Nanobody design against a Synechococcus VapC ribonuclease

The target is a VapC toxin family PIN domain ribonuclease from Synechococcus sp. HK01-R, and the sequence used may be one domain of the protein. The binder is a nanobody of 112 residues.

Target sequence: MCPAPDGLLGVTPLAIGDLILVEVMQGFRHDRDGATARHLFRSLPLLPMLDGSNAWKAADNYRQLRRRGITVRKTIDGIIATACIEANLPLLFSDRDFQPYVEHLGLVAA

Starting nanobody: EVQLVESGGGLVQAGGSLRLSCVASGISLSYNNLAWYRQPPGNERDWVATINGEFASYADSVKGRFTVSRDNAKNTLYLQMNSLEPEDTATYYCWDFNNRIWGQGTLVTVSS

Computed backbone of the complex, before any changes:
Amino acid sequence: MCPAPDGLLGVTPLAIGDLILVEVMQGFRHDRDGATARHLFRSLPLLPMLDGSNAWKAADNYRQLRRRGITVRKTIDGIIATACIEANLPLLFSDRDFQPYVEHLGLVAA
Amino acid sequence: EVQLVESGGGLVQAGGSLRLSCVASGISLSYNNLAWYRQPPGNERDWVATINGEFASYADSVKGRFTVSRDNAKNTLYLQMNSLEPEDTATYYCWDFNNRIWGQGTLVTVSS
């Protein structure tokens, strides 16, 4: 007896965080090189990642990792990770700087 | 159990207005990343609008015509749709990014 088809649950929609948008788009040297990415991102929901609550939590998360002997090099990574943790959002990443948040602070890798 | 229930859909003439509601039970919508999507007949589900706190963003096709809002006391997400066009005909769904749950949908039909 088959369960209801998973396709009826729909595909989980993608979104882009505002800080992620900044990081990706600032990396293009020429406007034409970023045109495809701009088109894609304009079609996606844009989620704000920094607010007052997340700022406090991002600072606390940095201190927790430091107490474990883990140095987080980039403040923006901590803000991104914290926003995803607090919103229960999986994060799609290739930068291994996010791994300590997965291992210790509840970030879910997509 | 967690549910999102949309309402307010119906038949409306072009140029008209409707307000859609999405009432949550079993969860609080406060501080969540919430969105409206729509699925035109025979097409894929398209993003319409997103709200987080006071920050809202809109698909280009609805900017200036649609407004998303939230009433935390009523645990309800709204979509005010003005200047409706036949191309806005679709089943409209609410989505909660934080809980990863869809509503059941409400049909909006815009006639010429």
């Amino acid at each position: 007896m088959c369960p209801a088809p998973d396709g009826l649950l729909g595909v989980t929609p993608l979104a882009i965080g505002d800080l992620i948008l900044v990081e990706v788009m600032q990396g293009f040297r020429h406007d034409r090189d970023g045109a495809t990415a701009r088109h894609l991102f304009r079609s996606l929901p844009l989620l704000p990642m920094l607010d007052g609550s997340n700022a406090w939590k991002a600072a606390d998360n940095y201190r927790q990792l430091r107490r474990r002997g883990i140095t987080v090099r980039k403040t923006i990574d901590g803000i991104i990770a914290t926003a995803c943790i607090e919103a229960n959002l999986p994060l799609l990443f290739s930068d291994r700087d996010f791994q300590p948040y997965v291992e210790h602070l509840g970030l879910v890798a997509a | 159990e967690v549910q999102l229930v949309e309402s307010g859909g119906g038949l409306v003439q072009a140029g008209g207005s409707l307000r859609l509601s999405c009432v949550a039970s079993g969860i609080s919508l406060s501080y969540n990343n919430l969105a409206w999507y729509r699925q035109p007949p025979g097409n894929e589900r398209d993003w319409v609008a997103t709200i987080n706190g006071e920050f809202a963003s809109y698909a280009d096709s609805v900017k200036g015509r649609f407004t998303v809002s939230r009433d935390n006391a009523k645990n309800t997400l709204y979509l005010q749709m003005n200047s409706l066009e036949p191309e806005d005909t679709a089943t409209y769904y609410c989505w909660d990014f934080n809980n990863r749950i869809w509503g059941q949908g409400t049909l909006v039909t815009v006639s010429s």

The site consists mostly of target loops, P13 to A15, L44 to P48, D51 and N88 to P90, bordered by the helical residues R42, S43, N54, E86 and A87. Both chains are numbered sequentially, so nanobody positions follow no antibody numbering scheme.

All structures here are computed, and the effect of each replacement is inferred from how a model rates the predicted interface, with nothing measured. Each candidate is built on the current lead and compared with it, beginning with the starting nanobody.

The first candidate changes R to K at position 100, in CDR3. Predicted affinity decreases sharply. The binder's R100 hydrogen bonds to the backbone of target N88, and with lysine the model cannot place the nanobody reliably. Lysine keeps the charge but is shorter and has fewer hydrogen bond donors, which may matter in this starting interface.

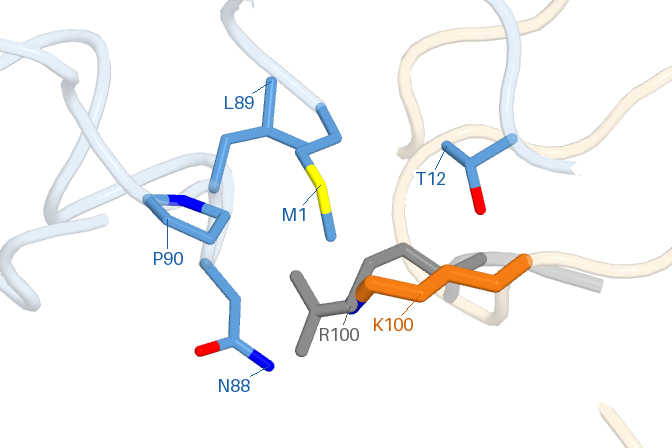
R to K at position 100 near target N88, L89 and P90, with the old side chain in gray, the new one in orange and target residues in blue. Throughout, dashed lines are the polar contacts of just the one model drawn; some don't hold up in repeat predictions, and the text doesn't count them.

The next candidate pairs N to I at position 33, in CDR1, with F to W at position 97, in CDR3. It comes out behind in the prediction. Originally the binder's N33 rests against target L47, while F97 lies among target A15, P45, L47 and L89. No dependable arrangement emerges for the pair. Tryptophan may be too bulky for that nonpolar patch, but the two effects cannot be separated.

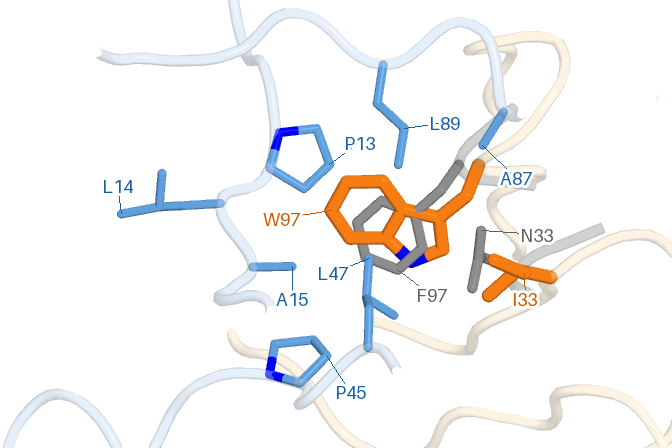
N to I at position 33 and F to W at position 97, with target A15, P45, L47 and L89.

Changing N to T at position 98, in CDR3, is expected to reduce affinity greatly. The asparagine touches target A87, and its backbone hydrogen bonds to target N88. Threonine branches close to the main chain and could disturb the loop's shape, although the modelled complex is too uncertain to show this.

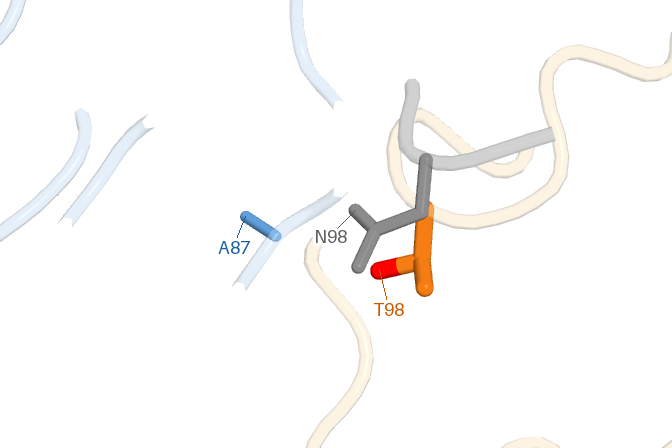
N to T at position 98, beside target A87.

With W to H at position 95, also in CDR3, the nanobody is much less likely to bind, by the model. The tryptophan covers target T12 and P13, and the histidine version has no well-defined placement. Proline stacks well against broad aromatic rings, so the smaller, more polar histidine is probably a poor substitute.

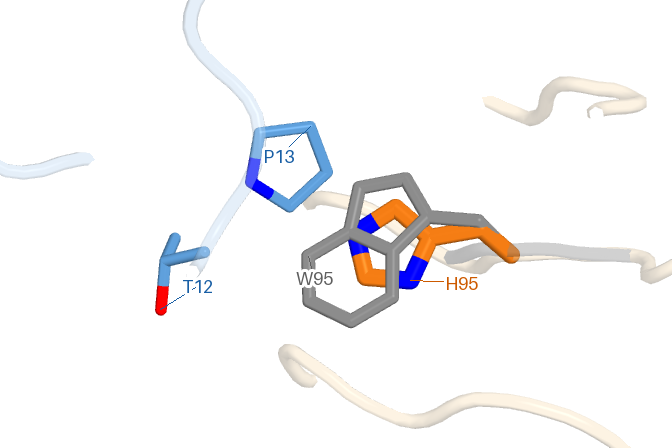
W to H at position 95 with target T12 and P13, the variant overlaid on the earlier design's pose.

S to N at position 57, in CDR2, is combined with F to Y at position 97. This candidate falls far behind in the prediction. The serine only grazes target L46, whereas the phenylalanine sits in the nonpolar patch around target A15 and L89. An added hydroxyl could be awkward there, but without a trustworthy structure neither replacement can be singled out.

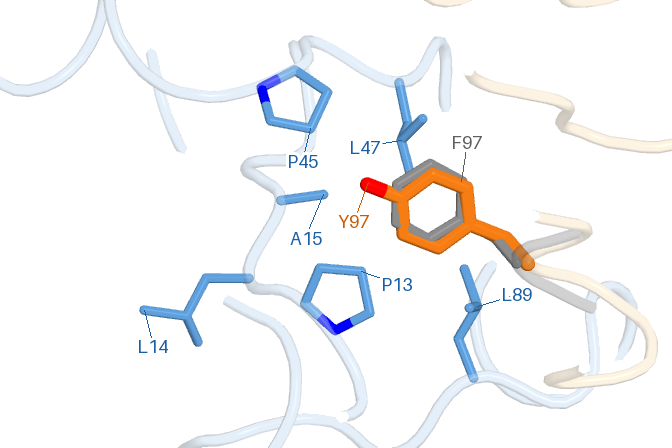
F to Y at position 97, with target A15, P45, L47 and L89.

Next, N to I at position 33 accompanies N to K at position 52, in CDR2. Predicted affinity increases. The binder's I33 meets target L47 as the asparagine did, now with a nonpolar side chain. Its K52 retains the old contact with target P48, adds a hydrogen bond to that residue's backbone and forms a salt bridge with target D51. Elsewhere, binder S57 gains a hydrogen bond to the backbone of target L46, and F97 loses touch with target L47. The charge pairing is a plausible source of the gain, though the credit belongs to both replacements together. This becomes the current lead.

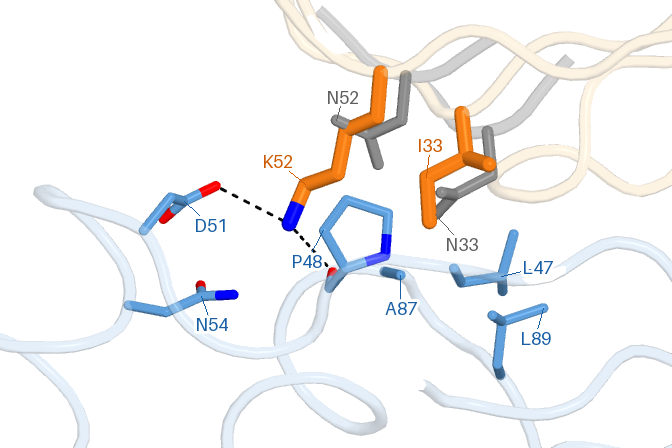
N to I at position 33 and N to K at position 52, with target L47, P48 and D51.

R to K at position 100 is now tried on this lead, and predicted affinity is essentially unchanged. Lysine preserves the hydrogen bond to the backbone of target N88 but makes less close contact with that residue, and binder N98 loses its own backbone bond to it. The contrast with the first candidate suggests that tolerance here depends on the rest of the interface. The lead keeps R100.

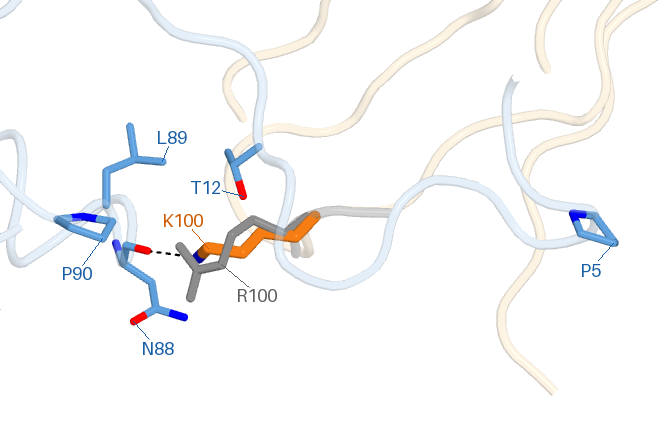
R to K at position 100, with target N88, L89 and P90.

Replacing K with R at position 52 is expected to reduce affinity. Arginine reproduces the lysine's interactions with target P48 and D51 and adds a hydrogen bond to target N54. The contacts do not explain the decrease, and they show that an extra hydrogen bond need not improve a prediction. K52 stays.

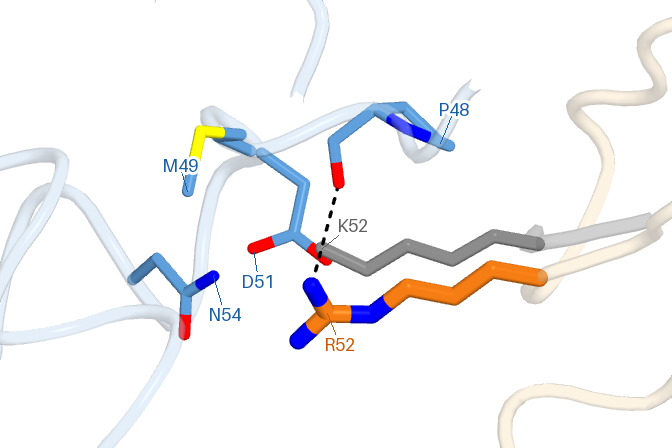
K to R at position 52, with target P48, D51 and N54.

A candidate with S to T at position 28, in CDR1, and F to Y at position 97 comes out behind in the prediction. Neither residue at position 28 makes lasting contact with the target. The tyrosine stays against target A15 and L89, picks up P13 and hydrogen bonds to the backbone of L14, but leaves P45. Satisfying the hydroxyl may draw the ring from a better position, although an indirect effect of the threonine remains possible.

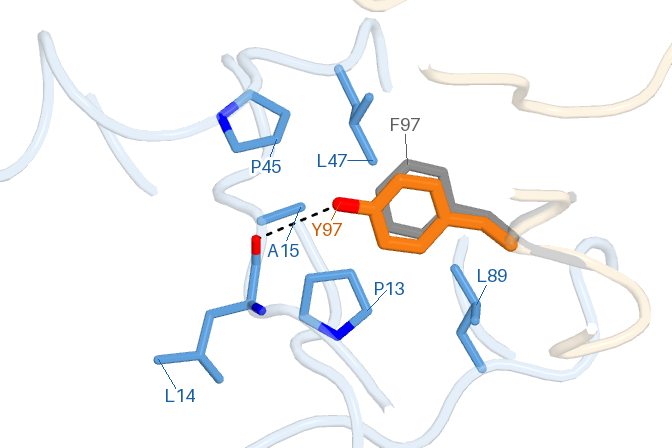
F to Y at position 97, with target P13, L14, A15, P45 and L89.

F to N at position 97, made alone, lowers predicted affinity steeply. The model no longer settles on a binding arrangement. A short polar amide presumably cannot stand in for the ring that spans target A15, P45 and L89.

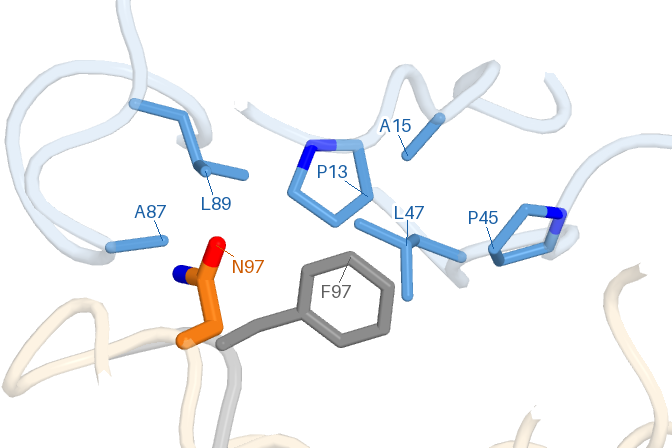
F to N at position 97, with target A15, P45 and L89.

Two CDR3 replacements follow together, N to K at position 98 and R to N at position 100. By the model, this candidate is less likely to bind. The new K98 maintains the contacts with target A87 and N88 and adds a hydrogen bond to the backbone of target E86. The short N100, however, only brushes target N88 and loses the arginine's hydrogen bond. That loss may outweigh the addition, though neither replacement is tested alone.

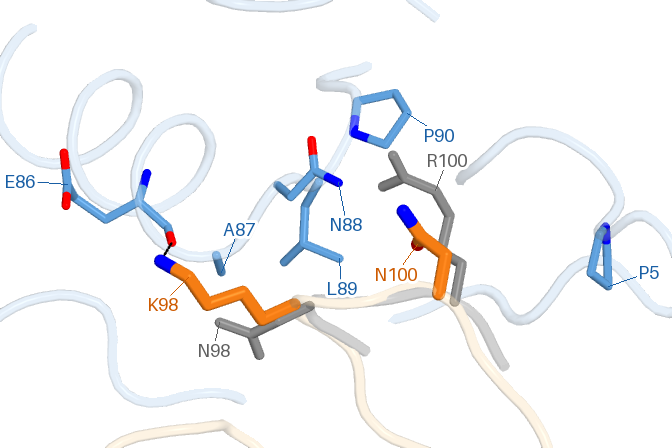
N to K at position 98 and R to N at position 100, with target E86, A87 and N88.

For F to G at position 97, the prediction is a large drop in affinity, with no credible placement on the target. Glycine removes the side chain that covers target A15, P45 and L89 and makes the loop more flexible. Like the asparagine result, this suggests that the position needs nonpolar bulk.

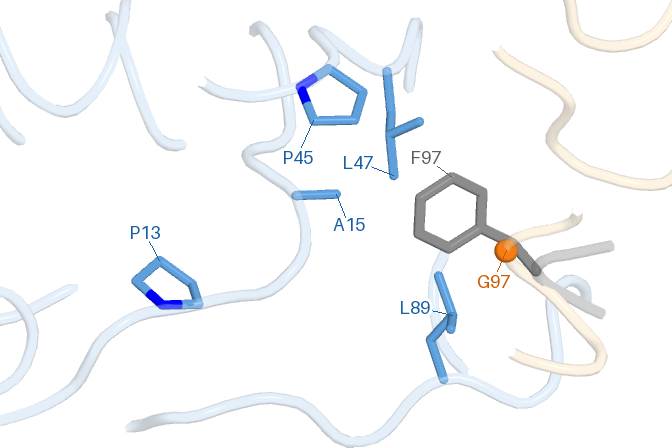
F to G at position 97, with target A15, P45 and L89.

I to Y at position 33 is paired with T to R at position 50, in CDR2. The combination is expected to reduce affinity substantially. In the lead, binder I33 lies against target L47, and T50 just reaches target P45 and L47. The candidate's position on the target is uncertain. Either a charged arginine or a tyrosine hydroxyl could be hard to bury against this nonpolar stretch, and the two larger side chains might also crowd each other.

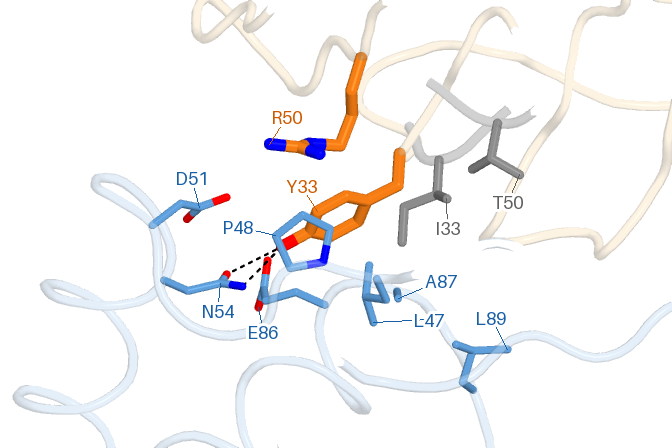
I to Y at position 33 and T to R at position 50, with target L47, P48 and D51.

Changing I to F at position 33 is expected to enhance affinity. Where isoleucine meets only target L47, phenylalanine extends across A15, P45, L46, L47 and L89. Binder T50 also settles against target P45 and K52 against target L47, while S57 gives up its hydrogen bond to the backbone of target L46. The flat ring appears to fill nonpolar space between the target's loops that isoleucine leaves open. This candidate, carrying F33 and K52, becomes the current lead.

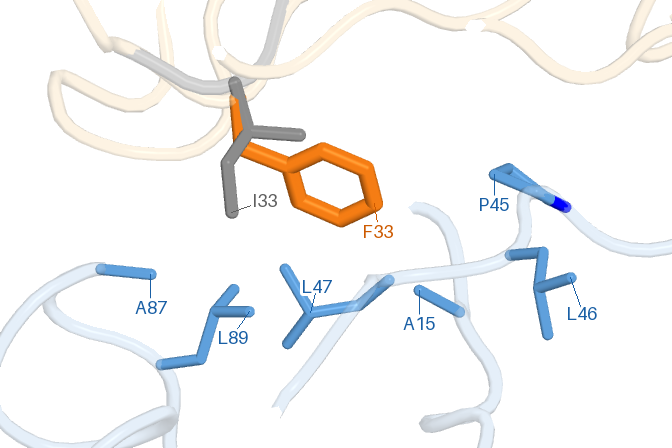
I to F at position 33, with target A15, P45, L46, L47 and L89.

On this background, F to Y at position 97 is joined by R to K at position 100. Predicted affinity decreases. The lysine holds the arginine's contacts with target N88. The tyrosine again bonds to the backbone of target L14 and abandons P45, this time also touching T12. The repeated loss of P45 makes tyrosine the likelier cause, but the lysine may contribute.

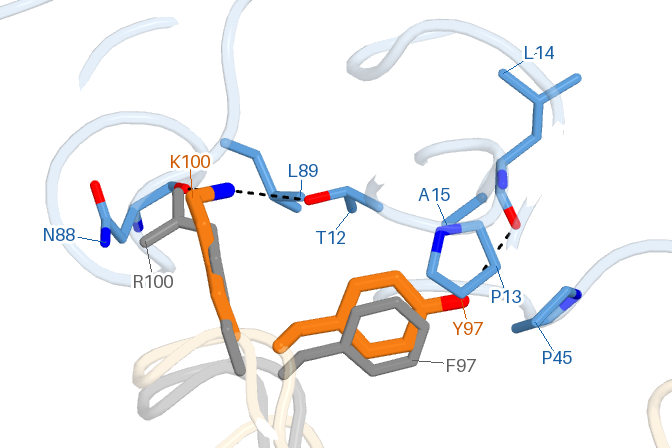
F to Y at position 97 and R to K at position 100, with target L14, P45 and N88.

T to P at position 50 puts the nanobody far behind in the prediction. Proline still touches target P45, but the binder shifts on the target. Its F33 leaves target A15 and L46 and picks up A87, its W47 trades close contact with target S43 for a hydrogen bond to that backbone, and its Y31 reaches target S53. Proline restricts the main chain and lacks an amide hydrogen, so it may distort the strand leading into the CDR2 loop.

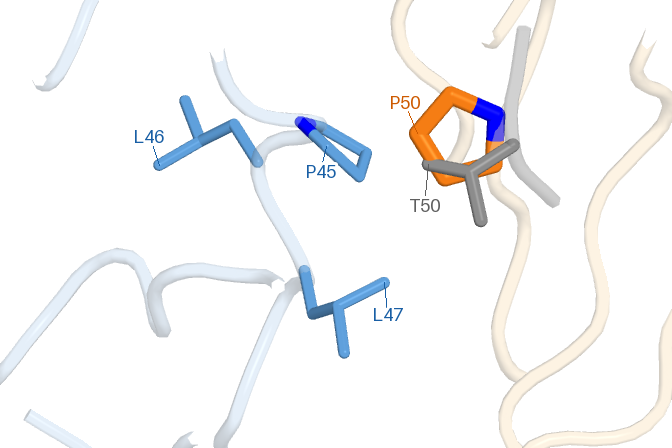
T to P at position 50, with target P45, L46 and L47.

With F to H at position 97 and N to T at position 98, the nanobody is far less likely to bind, by the model. Histidine only skims target P13, A15, P45 and L89, which phenylalanine contacts closely. Threonine keeps the backbone hydrogen bond to target N88 but loses A87, and binder W102 gains a hydrogen bond to the backbone of target V11. Looser contact at both replaced positions probably underlies the decrease.

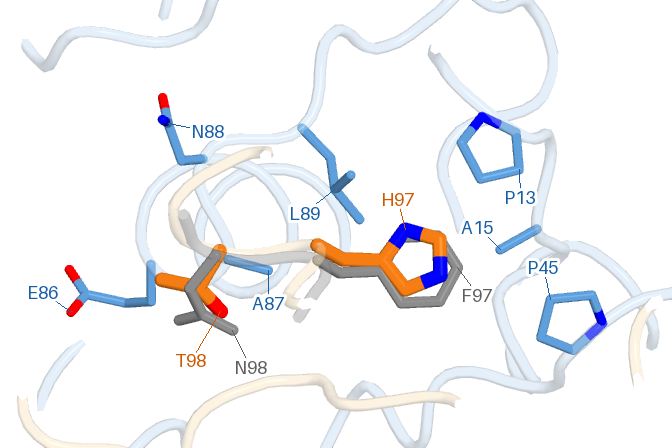
F to H at position 97 and N to T at position 98, with target P13, A15, P45, A87 and L89.

The best design overall differs from the start by N to F at position 33 and N to K at position 52. It comes out far ahead of the starting nanobody in the prediction, and its modelled interface is moderately confident.

Final nanobody: EVQLVESGGGLVQAGGSLRLSCVASGISLSYNFLAWYRQPPGNERDWVATIKGEFASYADSVKGRFTVSRDNAKNTLYLQMNSLEPEDTATYYCWDFNNRIWGQGTLVTVSS

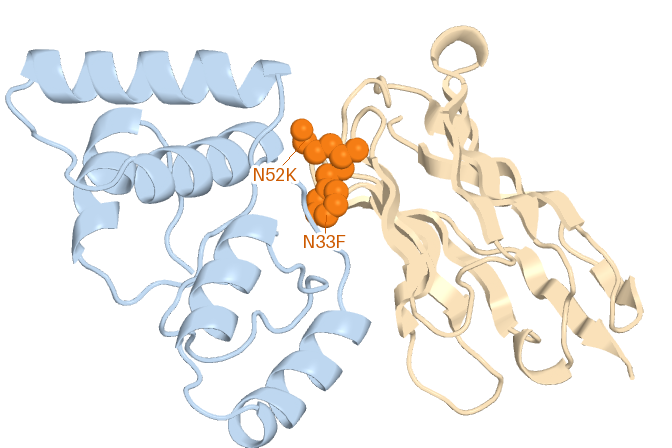
The whole final complex, with the target in pale blue, the binder in pale orange and side chains that differ from the start as orange spheres.

The predictions favor a binder that covers the target's nonpolar loops with aromatic rings. Phenylalanines at positions 33 and 97 share target A15, P45 and L89, with F33 extending to L46 and L47. Tryptophan is preferred to histidine at position 95, over target P13. The binder's Y37 and W102 also meet P13, W47 lies along target S43 to P45, and F55 meets target P48, though none of these is varied.

Around that core, the model favors lysine over arginine at position 52, opposite target D51, and asparagine over threonine at position 98. Position 100 appears to need a long hydrogen bond donor for target N88, with arginine the safer choice. Binder D60 pairs with target R42, which also has the like-charged binder K63 nearby, an arrangement left untested. The predictions discourage proline at position 50 and small or polar residues at position 97. Tyrosine or tryptophan at 97, tyrosine at 33 and arginine at 50 also warrant caution, although each appears only alongside another replacement.